# Nanobody variants against a Prevotellaceae acyl carrier protein

The target is an acyl carrier protein from Prevotellaceae.

Target sequence: MERKELTEKVKECIKSSLSDVKAVDELNDDTPLIAEDGETGLFDNSLCVLEVTSGLVTEFEVDPAIFKKESFKNVATLVDTIEEALGKK

Starting nanobody, numbered sequentially along the chain: EVQLVESGGGLVQAGGSLGLSCSASGLSVSIAISGWYRQAPGKQREFVARIFINGRTGYADTVKGRFTISRDNAKNTVYLQMNSLKPEDTAVYYCSSFDPDLDTYWGQGTLVTVSS

All structures and binding changes here are computed from modelled interfaces rather than measured.

## 1. T104->F

Binder T104, in CDR3, rests against target A65. With phenylalanine there, the variant ranks far lower than the starting design, which is retained. The model cannot place it reliably, perhaps because a ring needs more room than this spot allows.

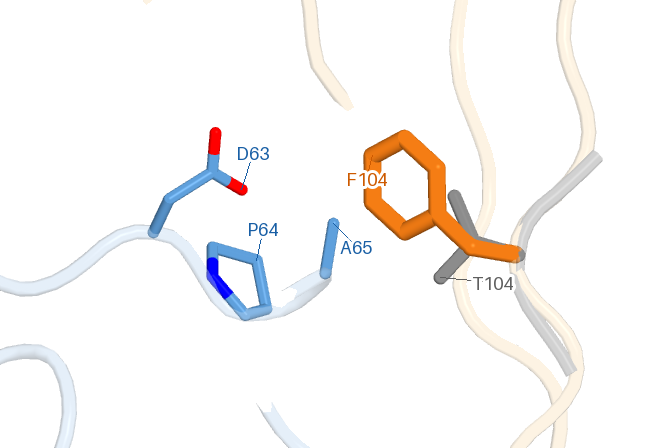
T104->F near target D63, P64 and A65, with the old side chain gray, the new one orange and target residues blue. Each close-up shows one of several predicted models, with close polar atoms joined by dashes; the discussion ignores those that don't recur across predictions.

## 2. R50->S and F98->A

Binder R50, in CDR2, forms a salt bridge with target D63 and lies against V57 and P64. In CDR3, F98 covers target T53, P64 and F67. Shrinking both is predicted to be strongly deleterious. The nanobody shifts: S50 hydrogen-bonds to target T58, A98 only grazes L50, and target D63 trades binder Y37 for R45. Either loss could explain the result.

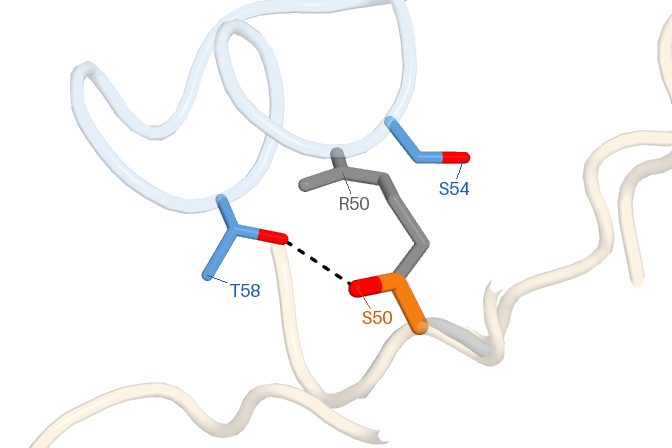
R50->S near target S54 and T58, with the old binder superposed on the new pose.

## 3. F98->K and L102->I

Both substitutions fall in CDR3, where F98 meets target T53, P64 and F67, and L102 meets K68, K69 and F72. The variant is a much poorer predicted binder and has no dependable pose. A charge on a largely nonpolar patch is a plausible cause, though isoleucine's branching may also matter.

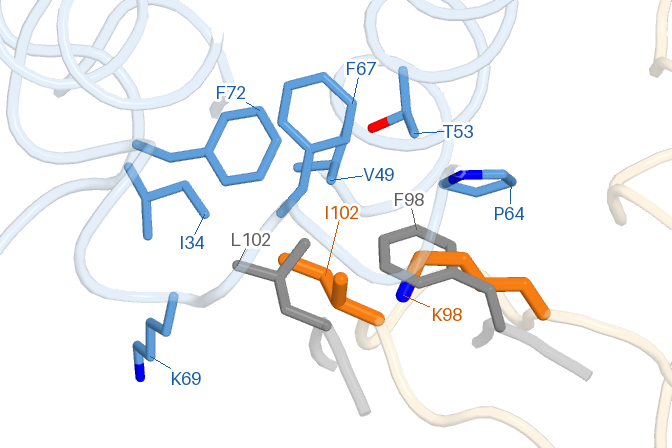
F98->K and L102->I among target T53, P64, F67, K69 and F72.

## 4. F52->L

Binder F52, in CDR2, lies across S54 and V57 of a target helix. With leucine, the modelled interface deteriorates sharply. L52 reaches only S54, and binder R50 loses its hold on target D63 and P64. The ring probably both covers V57 and helps position the arginine.

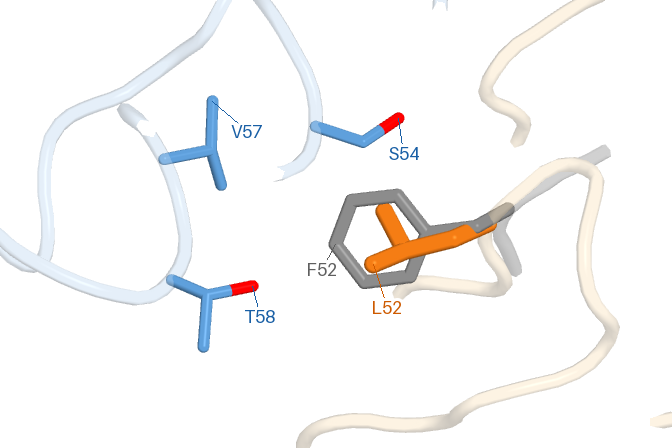
F52->L beside target S54, V57 and T58.

## 5. P100->A

Binder P100, in CDR3, sits against target S46 and L50. Alanine is predicted to be beneficial, and this variant becomes the best design so far. A100 touches the same residues, so the contacts do not explain the gain. Removing the proline ring may let the loop settle more comfortably.

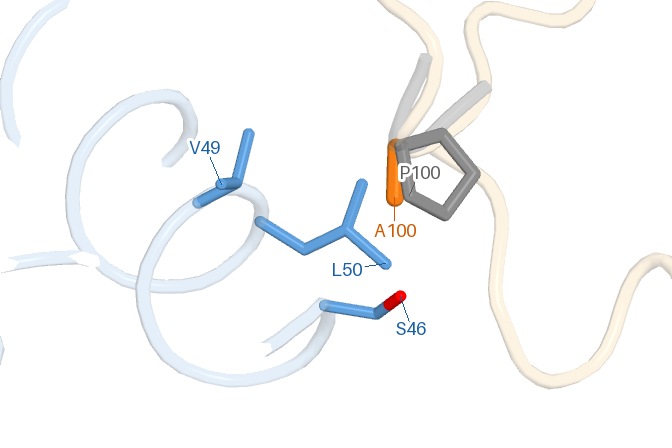
P100->A beside target S46, V49 and L50.

## 6. A100->V

Valine replaces the binder's new alanine, which touches target S46 and L50. The variant ranks lower, so alanine stays. V100 keeps S46 but loses L50, while binder F98 picks up target L50 and F67, and L102 picks up V49. The branched side chain seems to change how CDR3 sits, to no advantage.

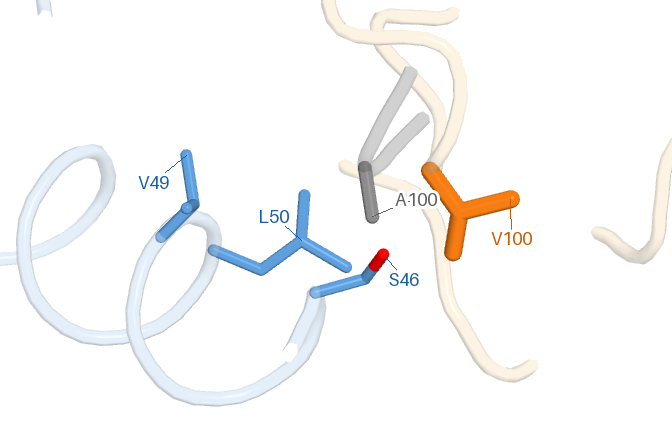
A100->V beside target S46, V49 and L50.

## 7. I33->L and R56->G

Binder I33, in CDR1, presses on target T53 and S54, while R56, in CDR2, brushes T58. Together the substitutions are predicted to be very harmful. L33 leaves the helix for target P64, and G56 makes no lasting contact. Lost helix packing or a more flexible CDR2 could be responsible.

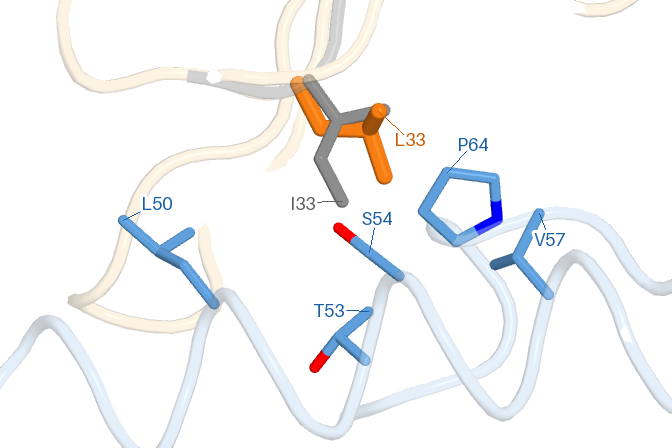
I33->L among target T53, S54, V57 and P64.

## 8. I31->L

Binder I31, in CDR1, only skims target L50. Leucine is predicted to be neutral and is not carried forward. Its contact is equally faint, suggesting that side-chain shape matters little at this edge.

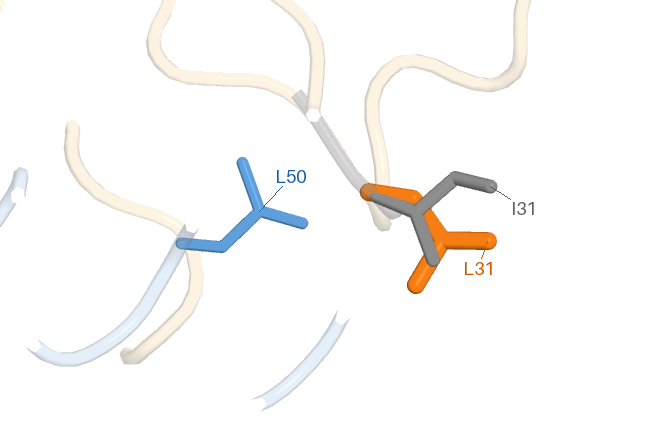
I31->L near target L50.

## 9. R50->N

In the best design so far, binder R50 lies on target V57 and pairs with D63. Asparagine makes a far poorer predicted binder. In a shifted pose, N50 hydrogen-bonds to target T58 and the S54 backbone, but the binder loses the contacts of I33 with T53 and F52 with V57, plus the Y37 hydrogen bond to D63. Arginine's reach and charge probably help hold the original arrangement.

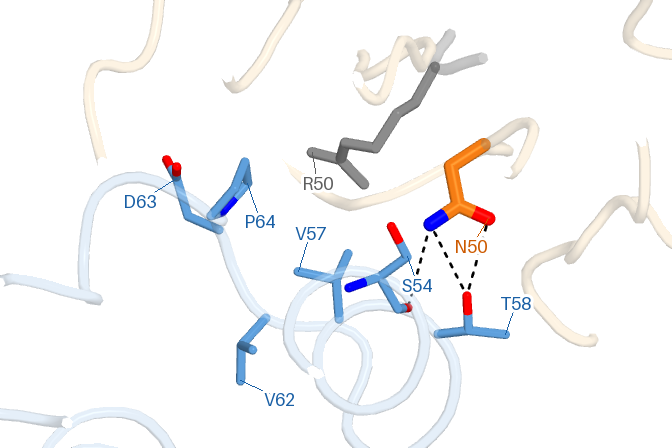
R50->N among target S54, V57, T58 and D63.

## 10. R50->K

Lysine preserves the positive charge that binder R50 presents to target D63, next to V57. The variant ranks far lower, and its placement is uncertain. Charge alone appears insufficient: lysine is shorter and lacks arginine's flat guanidinium group, which can donate hydrogen bonds in several directions.

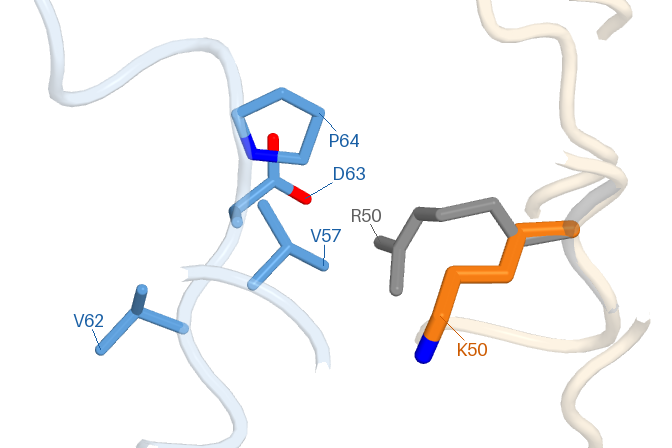
R50->K near target V57, D63 and P64, with the variant superposed on the earlier design's pose.

## 11. A100->L

Leucine takes the place of binder A100, against target S46 and L50. The modelled interface deteriorates greatly. L100 keeps those contacts and binder D103 gains a salt bridge to target K68, but the R50 bridge to target D63 and the L102 contact with K68 disappear. The added bulk may disturb the fit well beyond its own site.

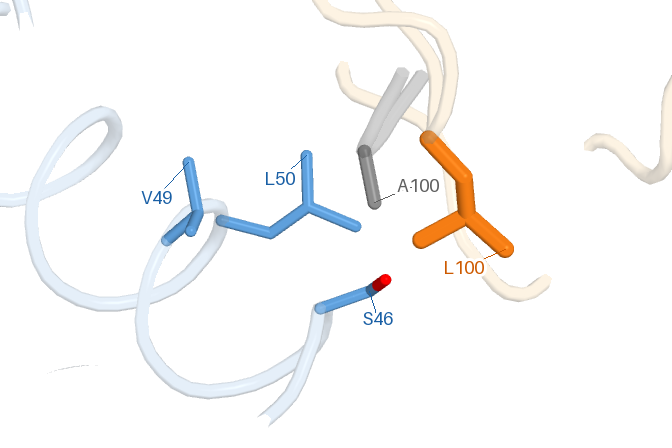
A100->L beside target S46, V49 and L50.

## 12. D99->F

Binder D99, in CDR3, has only a glancing contact with target L50. Phenylalanine is predicted to be deleterious. The ring engages L50 no more closely, although binder F98 gains target L50 and F67, and L102 gains target I34. These contacts do not account for the decline; aspartate may help shape the loop.

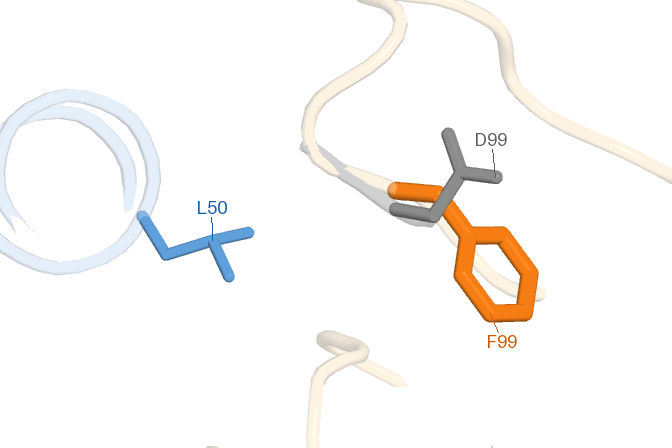
D99->F near target L50.

## 13. R50->M

Methionine offers a long, uncharged substitute for binder R50, which contacts target V57 and D63. This variant ranks much lower. M50 settles on target S54 and V57 as the pose shifts, with the same losses at binder I33, Y37 and F52 that asparagine causes. Binder R45 again pairs with target D63, apparently a poor replacement for the original arrangement.

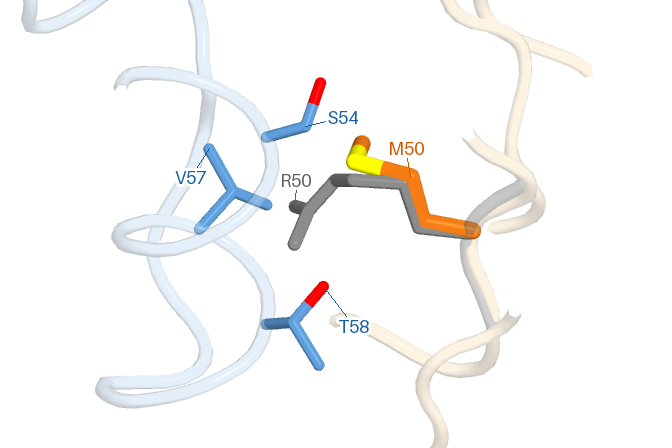
R50->M near target S54, V57 and T58, with the old binder superposed on the new pose.

## 14. I33->V and R56->W

This variant shortens binder I33, which rests on target T53 and S54, and puts a large ring at R56, which grazes T58. The pair is predicted to be severely harmful. No trustworthy pose emerges, so thinner packing at 33 cannot be distinguished from crowding at 56.

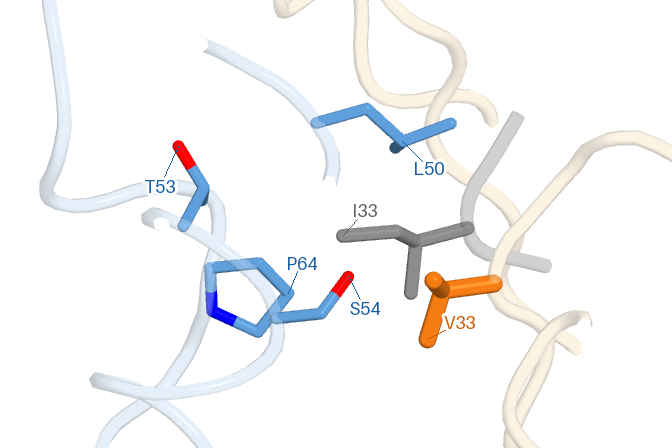
I33->V near target L50, T53, S54 and P64.

## 15. I33->R

Here arginine alone replaces binder I33 against target T53 and S54. The result is a much poorer predicted binder that the model cannot dock with confidence. A long, charged side chain probably fits badly where compact isoleucine meets the helix.

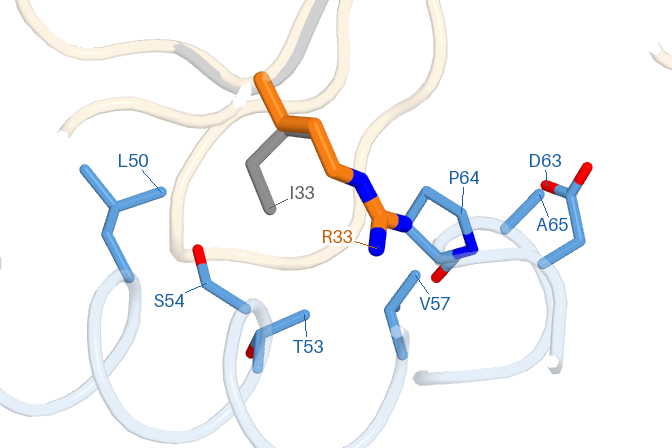
I33->R near target T53, S54, V57 and D63, with the variant superposed on the earlier design's pose.

## 16. R50->I and A100->P

Isoleucine replaces binder R50, the partner of target V57 and D63, and proline returns at 100, beside S46 and L50. The variant ranks far below the best design so far. P100 keeps those contacts, while I50 lies on target S54 and V57 in a shifted pose. Proline is already the less favored choice, but the shift resembles those seen with N50 and M50, suggesting that losing arginine contributes.

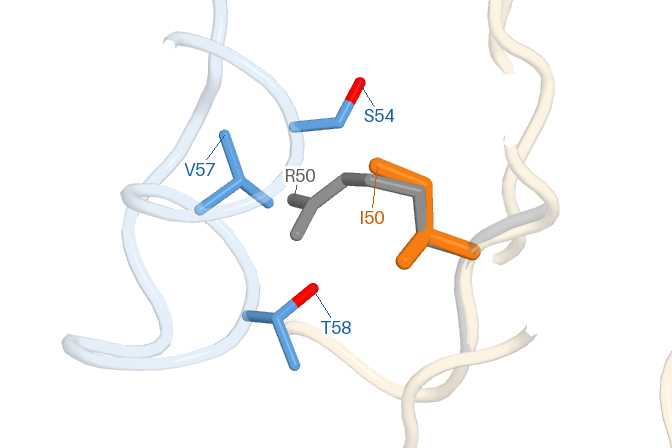
R50->I near target S54, V57 and T58, with the old binder superposed on the new pose.

## 17. I53->V and L102->A

Binder I53, in CDR2, touches target L50 and E51, while L102 touches K68, K69 and F72. With both trimmed, the modelled interface improves, making this the best design so far. V53 retains L50, A102 retains K68 and F72, and binder F98 gains target V49, L50 and F67. Smaller side chains may permit closer seating, but neither substitution is tested alone, and similar F98 gains appear in lower-ranking variants.

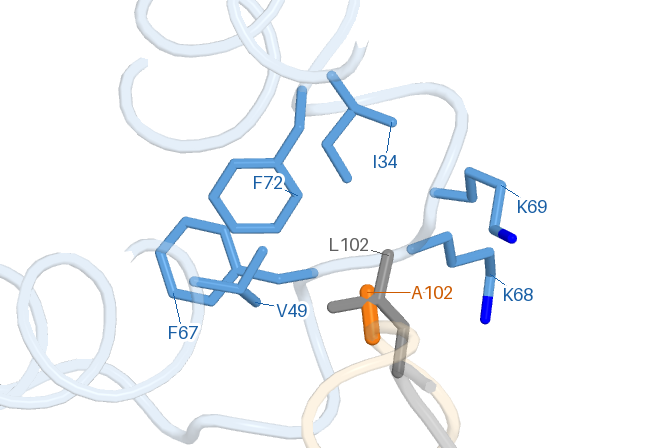
L102->A among target V49, F67, K68, K69 and F72.

## 18. I33->L and D101->F

Binder I33 contacts target T53 and S54, and D101, in CDR3, is only just in touch with K69. The substitutions are predicted to be harmful and are not kept. F101 stays peripheral, while L33 again moves to target P64, which binder R50 no longer touches. Leucine may displace the arginine, though losing a negative charge near K69 could also count.

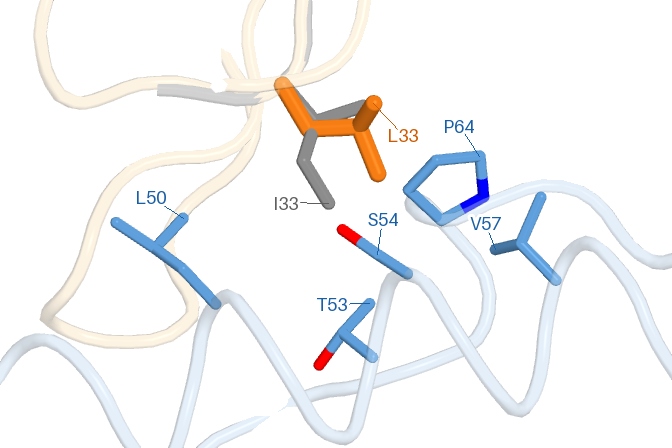
I33->L among target T53, S54, V57 and P64.

## 19. I33->L and A100->F

Leucine again replaces binder I33 on target T53 and S54, now with phenylalanine for A100 on S46 and L50. The variant ranks lower. F100 keeps alanine's contacts, while L33 takes target P64 and binder R50 loses it. Either substitution could be at fault, but leucine leaves the helix in every variant containing it, suggesting that isoleucine's shape suits the site better.

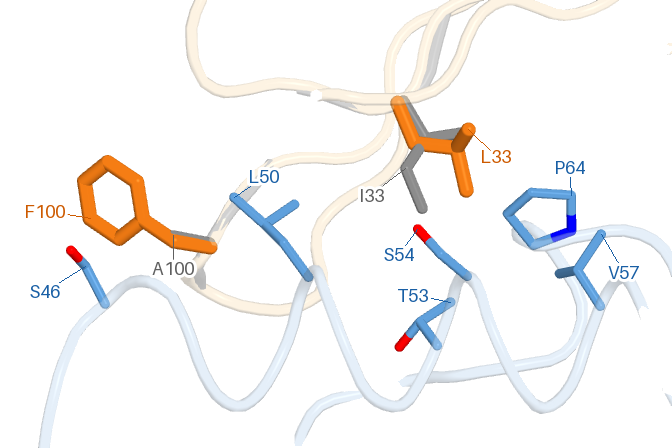
I33->L and A100->F among target S46, L50, T53, S54 and P64.

## What the predictions favor

The best design overall is variant 17, which carries I53->V, P100->A and L102->A and ranks far above the start, with a confidently modelled interface.

Final sequence: EVQLVESGGGLVQAGGSLGLSCSASGLSVSIAISGWYRQAPGKQREFVARIFVNGRTGYADTVKGRFTISRDNAKNTVYLQMNSLKPEDTAVYYCSSFDADADTYWGQGTLVTVSS

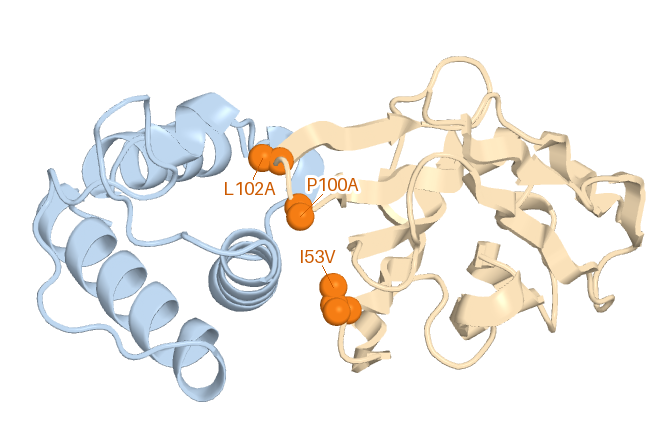
The final complex, with the target pale blue, the binder pale orange and side chains that differ from the start as orange spheres.

The predictions favor close nonpolar packing along the target helix from V49 to V57. Binder I33 covers T53 and S54, F52 covers S54 and V57, and F98 spans from V49, L50 and T53 to P64 and F67. Isoleucine at 33 and both aromatic rings are worth keeping, although F98 is only ever changed alongside another residue.

Arginine is preferred at binder position 50, where every replacement ranks far lower. Its salt bridge to target D63 is absent from the final model, where it lies against V57 and P64, so its shape may matter as much as its charge. Polar contacts in that model come from binder framework residue Y37, hydrogen-bonded to target D63, and R56, hydrogen-bonded to T58.

Around this core, the predictions favor small side chains: alanine at binder 100 against target S46 and L50, threonine at 104 against A65, and, as a pair, valine at 53 against L50 with alanine at 102 against K68 and F72. They argue against extra bulk at 100 or 104, a ring at 99, and a long, charged residue at 33. New contacts gained by shifting the pose consistently fail to make up for those lost.